The most distinctive residue of this site is an arginine: a positive charge on a strand, with mostly greasy neighbors. A binder has to cover the grease and still give that charge a partner. The target is a bacterial helix-turn-helix domain-containing protein, and the binder is a 76-residue helical miniprotein.

Target sequence: MILEEIMSGESLYLEFKRDIPDKSEKYMKTVVAFANGSGGRIVFGIEDRTHEVIGIEQESVFRVMDGITTAICDSCTPMITPIVSMASITDKIVIIVTIQVGGQRPYYITAKGKENGTYIRVSGTTRPADPFVL

Starting binder: GSSSRQERILRIIMLIIFLQDRGFFDKEIQKLLAEIMKATDKEELNKLFKELIEAVENDPEAKEIVEKVYEEFIKQ

Co-folded model of the target and the binder:
Amino acid sequence: MILEEIMSGESLYLEFKRDIPDKSEKYMKTVVAFANGSGGRIVFGIEDRTHEVIGIEQESVFRVMDGITTAICDSCTPMITPIVSMASITDKIVIIVTIQVGGQRPYYITAKGKENGTYIRVSGTTRPADPFVL
Amino acid sequence: GSSSRQERILRIIMLIIFLQDRGFFDKEIQKLLAEIMKATDKEELNKLFKELIEAVENDPEAKEIVEKVYEEFIKQ
């Protein structure tokens, strides 16, 4: 995270999620969108609208981090290798998933195929994209 | 206003993540960051941020970022 990202507060590079969704596809759209764009971070354990730090259950943190890593590595074409880390905020643990900008665009969700699985980040939203104009 | 407070909280969260990414895990800094998240008094926030700037002074990039967040979102 660089000075410009912090000072702008732009959600082009950052997405908060209160919980880890049961289905990884719910965050996988944003993963490929960051890879197709300028990179970014997904932070699990923070309420999106209020910025309340909810945290992730300490007993499950390691398992959740491993699960996210595996899901991302297995679900994207070309392959995306995330950097998955944790941070402590107000005695609560959050999980940070860092996606670097991809060098082999277009990136897409493998199971959805290139035409249906390509996404881009537009400001603070993840949107479907045409893979042939990336 | 409430949007100003939310903007401040957002930048403090981003700053915490940044500092931990750079290896600032020691108890002194973690305690400062926790107090900054809880503080509601402007004079208390100013004091805590000056302590944080001192705590990171040996990392010029971290110091610059903490100083700019302080100047833009905290000092006023």

The arginine is the target's R41, and the binder's D21 met it with a salt bridge. Around it, the first helix of the binder did most of the work. L10 rested on the target's G9, F16 and H51, M14 on M1, I6 and L14, and I17 on M1 and I96. The side chain of R11 hydrogen-bonded to the backbone of the target's I6, M7 and S8. Helix 2 reached T90 through M37, and helix 4 covered L3 and M7 with I65, K68, E72 and F73. Structures and binding effects alike are computed here, and nothing was measured in a laboratory, so whether any of these designs truly binds is unknown. Each step below changed one or two binder residues in the template, the best design so far.

The first step was Q6R, near the start of helix 1. Q6 had only loose contact with the target's R49 and H51. With Q6R, the predicted affinity of the binder for the target stayed about where it was, so the template was kept. The new R6 side chain hydrogen-bonded to the backbone of R49 and lay against H51, while the binder's own backbone at position 6 bonded to H51. Perhaps these contacts at the edge were worth little because they were exposed to water.

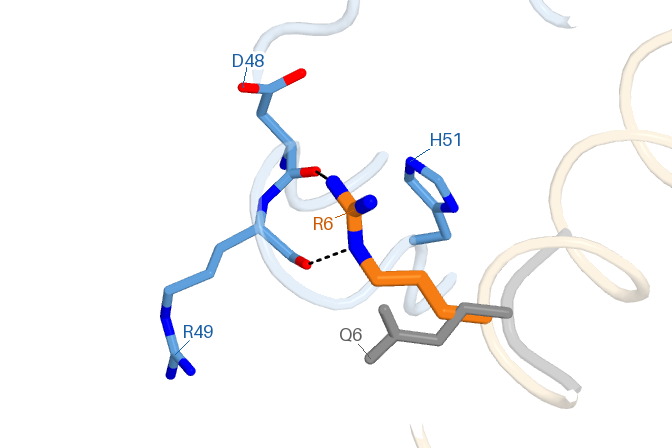
Q6R in close-up, with the old side chain in gray, the new one in orange and the target's D48, R49 and H51 in blue. Dashes in these pictures mark polar contacts in a single prediction; the text follows the consensus of the predictions, so the two can differ.

The next step paired Q6E with V69I. Q6 was still the loosely placed glutamine, and V69, on helix 4, grazed the target's I6 and M7. Seemingly, the predicted affinity of the Q6E, V69I variant was about the same as the template's, and the template stayed. E6 kept a faint touch on H51, and I69 settled against I6. One extra carbon at position 69 is a small change, which may be why so little moved.

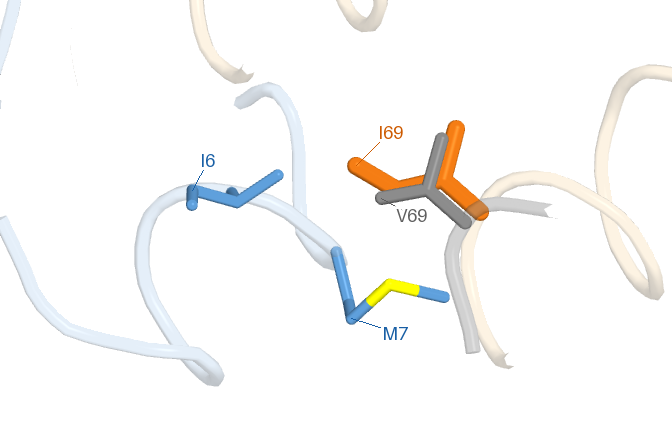
V69I beside the target's I6 and M7.

Then came A34N, on helix 2. A34 had no lasting contact with the target. By the model's reckoning, the A34N variant was a stronger binder than the template, and it became the new template. The N34 side chain hydrogen-bonded to the backbone of the target's T90 and to D91, and the neighboring M37 now also reached I89. The likely reason is polarity: asparagine can hydrogen-bond through its side chain, and alanine cannot.

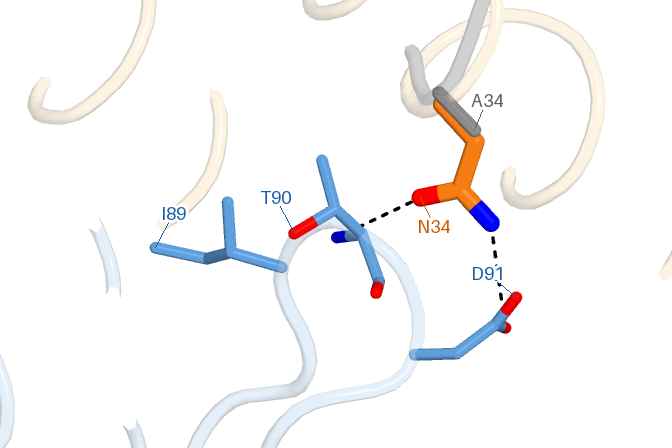
A34N with the target's I89, T90 and D91.

The following step joined I17Y on helix 1 with I65F on helix 4. I17 lay against the target's I96, and I65 against L3. For I17Y with I65F, the direction of predicted binding was downward, and steeply so; the template was kept. The model gave no arrangement firm enough to read new contacts from. Two larger aromatic side chains may have been hard to fit where isoleucines had sat, but the step cannot say which one mattered.

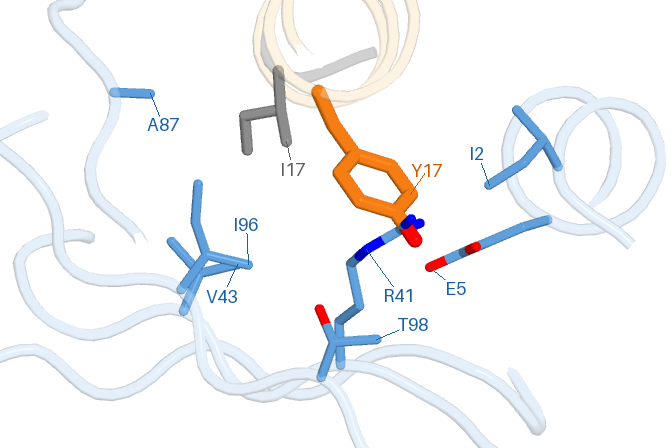
I17Y, laid onto the earlier design's pose, with the target's I2, E5, R41, V43, A87, I96 and T98.

Next, M14E on helix 1 was combined with K68A on helix 4. M14 covered the target's I6, G9 and L14, and K68 lay along L3 and M7. In this model, M14E with K68A appeared to leave the binder far worse at binding the target, and the template did not change. Once more the predicted pose was too uncertain to interpret. A negative charge placed among greasy residues, with the target's own E5 nearby, is a plausible cause, though the loss of K68 may have contributed.

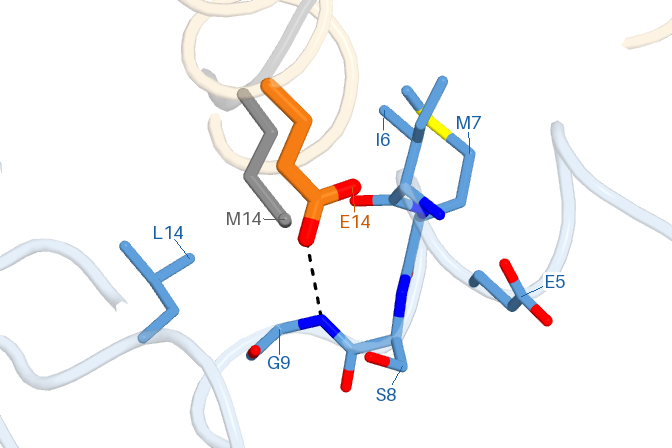
M14E with the target's E5, I6, M7, S8, G9 and L14.

The next pair was I9V and N34L. I9, on helix 1, brushed the target's H51, and N34 held its hydrogen bonds to the backbone of T90 and to D91. With I9V and N34L, the predicted affinity of the binder for the target fell a long way, and the template was retained. V9 lay against H51 and L34 against T90, but both N34 bonds were gone, as were R11's to the backbone of I6 and S8. Leucine cannot hydrogen-bond through its side chain, which probably hurt beside polar D91. I9V was not tested apart from it.

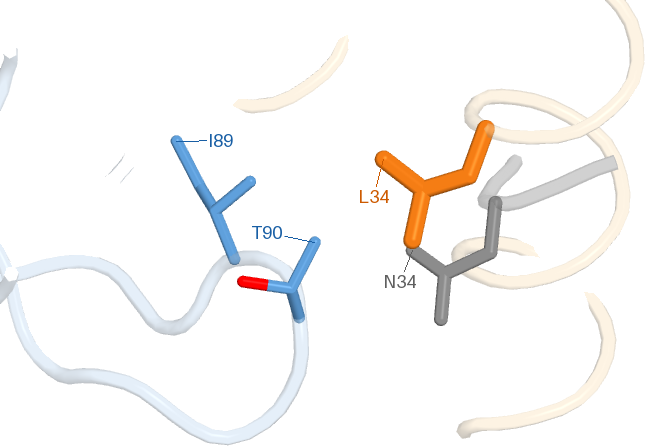
N34L beside the target's I89 and T90, with the old binder laid onto the new pose.

R11V and Q20N, both on helix 1, were changed together. R11 hydrogen-bonded to the backbone of the target's I6, M7 and S8 and lay against I6. Q20 rested on A87 and bonded to the backbone of S88. Seemingly, the predicted affinity of the R11V, Q20N variant was lower than the template's, so the template stood. V11 only grazed I6, and the shorter N20 only grazed A87 and S88. Both side chains had lost hydrogen bonds, a likely cost that cannot be divided between them.

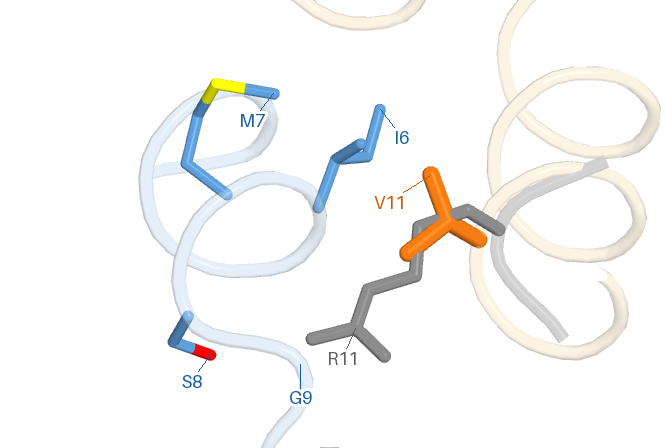
R11V with the target's I6, M7, S8 and G9.

I13T was a single change in the middle of helix 1. I13 lay against the target's I46. By the model's reckoning, the I13T variant was a far weaker binder than the template, which was kept. T13 made only light contact with F16, I46 and I89, and N34 lost its bond to D91. Threonine carries a polar hydroxyl, and that probably suits this greasy patch poorly.

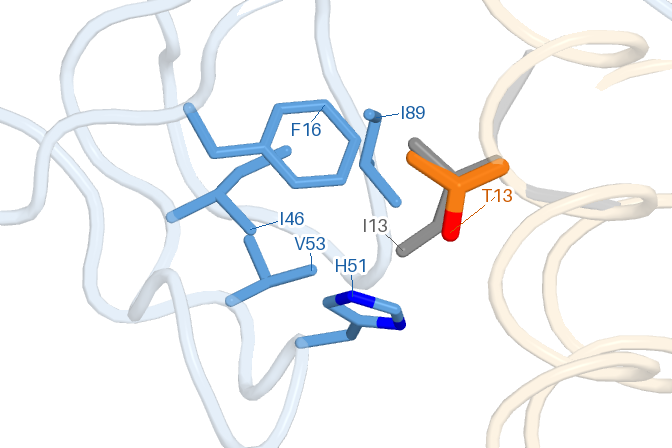
I13T with the target's F16, I46, H51, V53 and I89.

R11I and K68I came next. R11 still bonded to the backbone of the target's I6, M7 and S8, and K68 lay along L3 and M7. For R11I with K68I, the direction of predicted binding was downward, and the template remained. I11 kept its contact with I6 but none of the hydrogen bonds, and I68 kept L3 but not M7. The lost polar contacts of R11 are a reasonable suspect, with K68I as a possible partner in the loss.

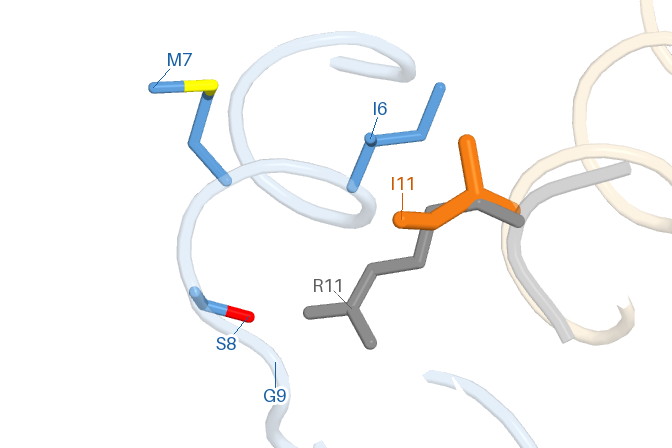
R11I with the target's I6, M7, S8 and G9.

The next step combined I13V on helix 1 with M37A on helix 2. I13 rested on the target's I46, and M37 on I89 and T90. In this model, I13V with M37A appeared to leave the binder better at binding the target, and this variant became the new template. V13 lay against L14 and F16, while A37 barely reached I89 and T90. Q6 gained a hydrogen bond to the backbone of R49, and both Q6 and I9 closed on H51. Perhaps the smaller side chains let the helices settle closer, but the gain belongs to the pair.

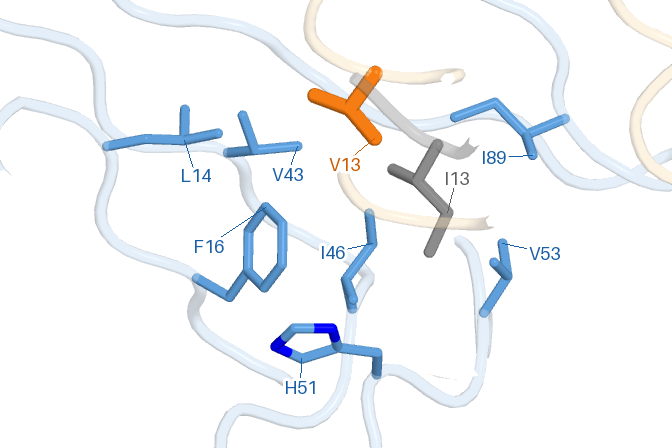
I13V with the target's L14, F16, V43, I46, H51, V53 and I89.

I17F was then tried alone on helix 1. I17 touched the target's R41 and I96. With I17F, the predicted affinity of the binder for the target fell, and the template was kept. Yet F17 touched more of the target: M1, L14, R41, V43 and I96. The contacts therefore do not explain the result; the bulk of the ring may have carried a cost that they do not show.

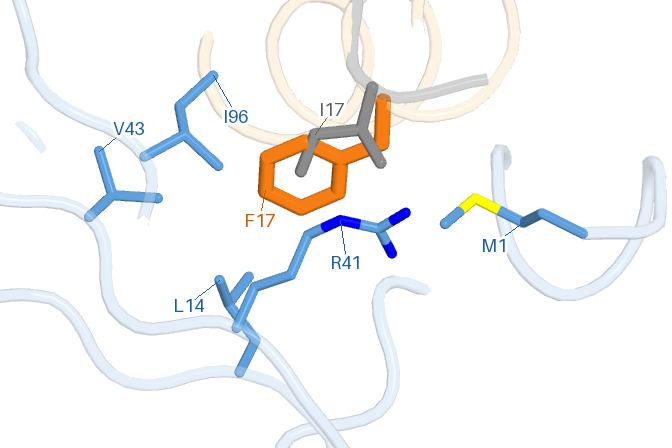
I17F with the target's M1, L14, R41, V43 and I96.

Q6R was now made in the new template. There Q6 already bonded through its side chain to the backbone of the target's R49, lay against T50 and H51, and bonded to H51 through its own backbone. Seemingly, the predicted affinity of the Q6R variant was about the same as the template's, and the template stayed. R6 kept all of those contacts and added a side-chain hydrogen bond to H51. Since glutamine had already done most of this work, there was perhaps little left to gain.

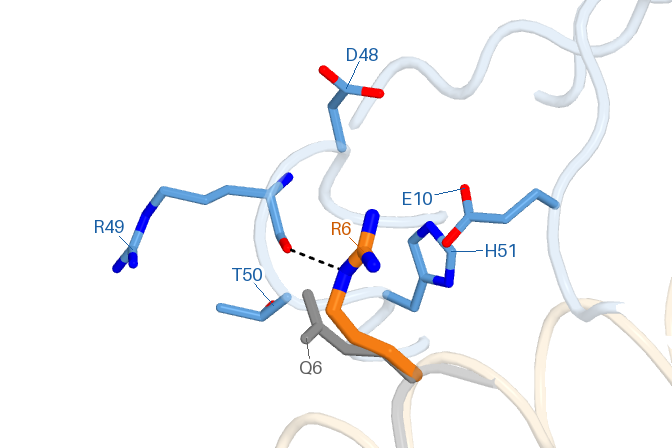
Q6R with the target's E10, D48, R49, T50 and H51.

K38Y on helix 2 was paired with E72H on helix 4. K38 formed a salt bridge with the target's D91 and lay against T90, and E72 rested on M7. By the model's reckoning, the K38Y, E72H variant was a far weaker binder than the template, which was kept. Y38 still hydrogen-bonded to D91 and touched T90, and H72 stayed on M7, but Q6 lost its contacts with R49 and H51. Tyrosine has no positive charge to offer D91, a likely part of the loss.

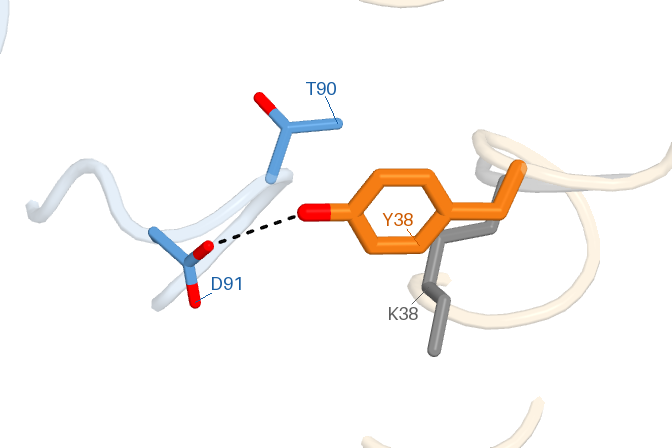
K38Y with the target's T90 and D91, the old binder laid onto the new pose.

V13M on helix 1 and E35K on helix 2 followed. V13 lay against the target's L14 and F16, while E35 sat near D91, negative beside negative. For V13M with E35K, the direction of predicted binding was downward, and the template remained. M13 reached I46, I89, V94 and I96, K35 found no lasting contact, and N34 lost part of its hold on I89 and T90. The longer methionine may have disturbed the fit nearby, but E35K was not separated from it.

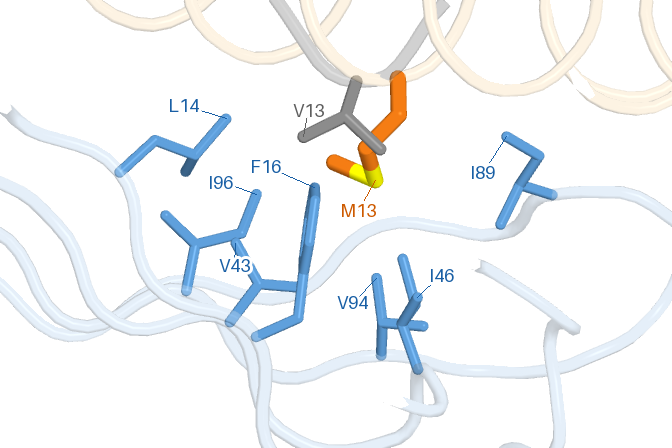
V13M with the target's L14, F16, V43, I46, I89, V94 and I96.

The next pair was N34Y and E72K. N34 now had a dense set of contacts: hydrogen bonds to the target's S88 and D91 and to the backbone of I89, T90 and D91. E72 lay on M7. In this model, N34Y with E72K appeared to leave the binder far worse at binding the target, and the template did not change. Y34 merely grazed S88, K72 stayed on M7, and Q6 lost R49 and H51. Tyrosine is probably too large to take over asparagine's place.

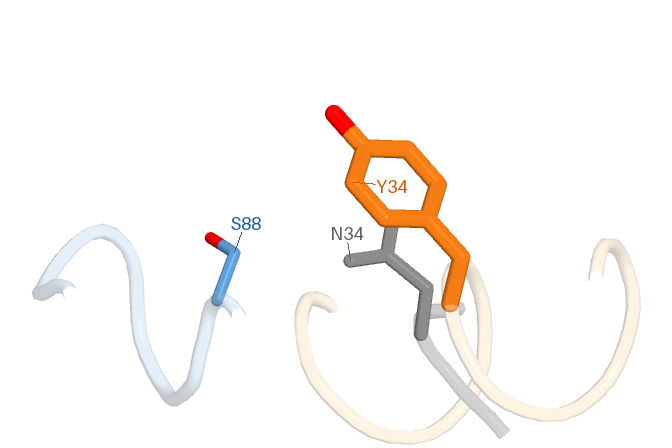
N34Y beside the target's S88, with the old binder laid onto the new pose.

R5S and I9L were changed together at the start of helix 1. R5 only brushed the target's T50, and I9 lay against H51 and V53. With R5S and I9L, the predicted affinity of the binder for the target fell, so the template was kept. S5 touched nothing lasting, and L9 kept V53 but lost H51. Leucine's different branching may fit less well there, though R5S may share the blame.

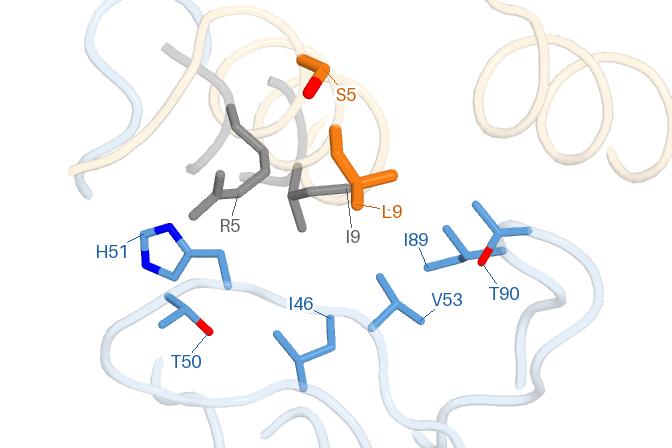
I9L and R5S with the target's I46, T50, H51, V53, I89 and T90.

Q6R was then combined with M14Q. Q6 had the contacts with R49, T50 and H51 already described, and M14 covered the target's I2, E5 and I6. Seemingly, the predicted affinity of the Q6R, M14Q variant was higher than the template's, and it became the new template. R6 again added a side-chain bond to H51. Q14 kept I2 and I6 and hydrogen-bonded to the backbone of E10. Q6R alone had made little difference in this same template, so the gain seems to need M14Q, whose uncharged polar end could bond while the rest stayed on grease.

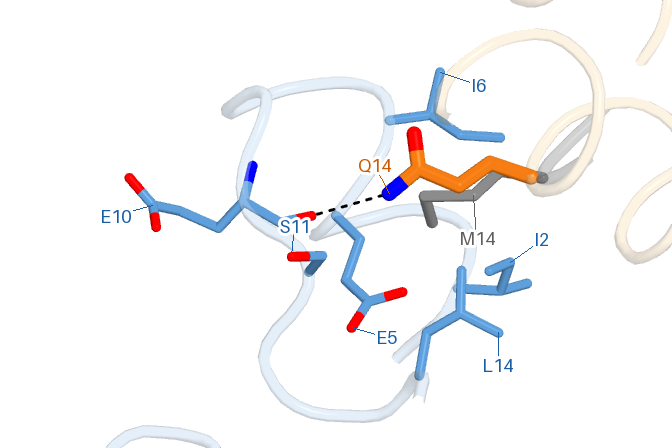
M14Q with the target's I2, E5, I6, E10, S11 and L14.

I17F returned, now with K68A. I17 lay against the target's I2, R41 and I96, and K68 against M7. By the model's reckoning, the I17F, K68A variant was a weaker binder than the template, which stayed. F17 touched L14, R41, V43 and I96, A68 touched L3, and Q14 lost its bond to E10's backbone. The larger ring may have disturbed its neighbors, with K68A a possible contributor.

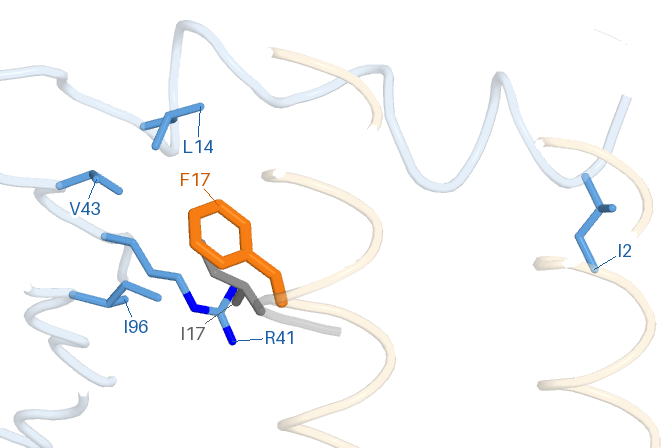
I17F, made together with K68A, and the target's I2, L14, R41, V43 and I96.

Another step set I17F beside I65V. I17 had the same contacts as before, and I65 on helix 4 covered the target's L3, I6 and M7. For I17F with I65V, the direction of predicted binding was downward, and the template was kept. F17 again reached L14, R41, V43 and I96, but V65 held only I6, and Q14's bond to E10's backbone was missing. Valine's smaller size probably cost some cover on helix 4, on top of whatever the phenylalanine did.

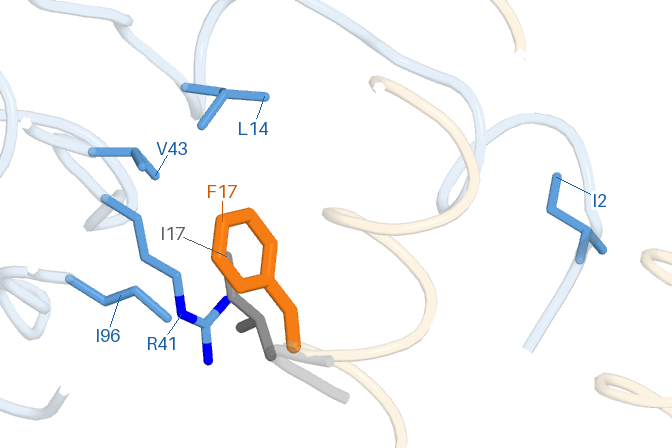
I17F, made together with I65V, and the target's I2, L14, R41, V43 and I96.

The template left standing was the best design overall, predicted to bind far better than the starting one. It carries Q6R, I13V, M14Q, A34N and M37A.

Final binder: GSSSRRERILRIVQLIIFLQDRGFFDKEIQKLLNEIAKATDKEELNKLFKELIEAVENDPEAKEIVEKVYEEFIKQ

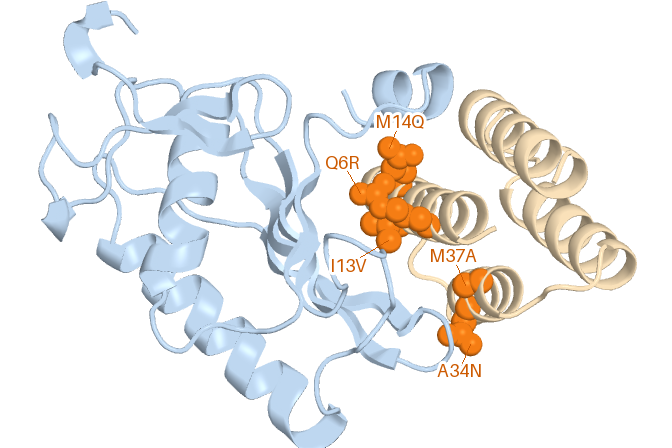
The whole final complex, with the target in pale blue, the binder in pale orange and the side chains that differ from the start as orange spheres.

What does this target want from a binder? The predictions favor a first helix that is greasy where it meets grease and polar at chosen points. Position 17 favors isoleucine against the target's I2, R41 and I96: phenylalanine lowered predicted binding alone and in two pairs, and tyrosine fell in a pair. Position 13 favors a compact, greasy side chain near L14 and F16. Threonine was much worse alone, valine came with a gain alongside M37A, and methionine with a loss alongside E35K. Position 14 favors glutamine, which can touch I2 and I6 and bond to E10's backbone; glutamate there came with a large loss, though K68A was present too.

On helix 2, position 34 has the clearest polar role. Asparagine helped by itself near T90 and D91, while leucine and tyrosine each came with large losses in pairs. A positive charge at 38 suits D91, although the evidence against tyrosine is shared with E72H. Keeping R11 for the backbone near I6 looks wise, since both greasy replacements came with losses, each in a pair. Isoleucine at 9 and at 65 is favored more tentatively, for the same reason.

Position 6 is forgiving: arginine changed little alone, and glutamate little beside V69I. D21 was never changed, so its salt bridge with R41 is sensible chemistry to keep but not a tested lesson. The things to avoid are a charge or hydroxyl buried against grease, a bulky ring at 17, and the loss of asparagine's hydrogen bonds at 34. A longer list of contacts is no guarantee either, as I17F showed.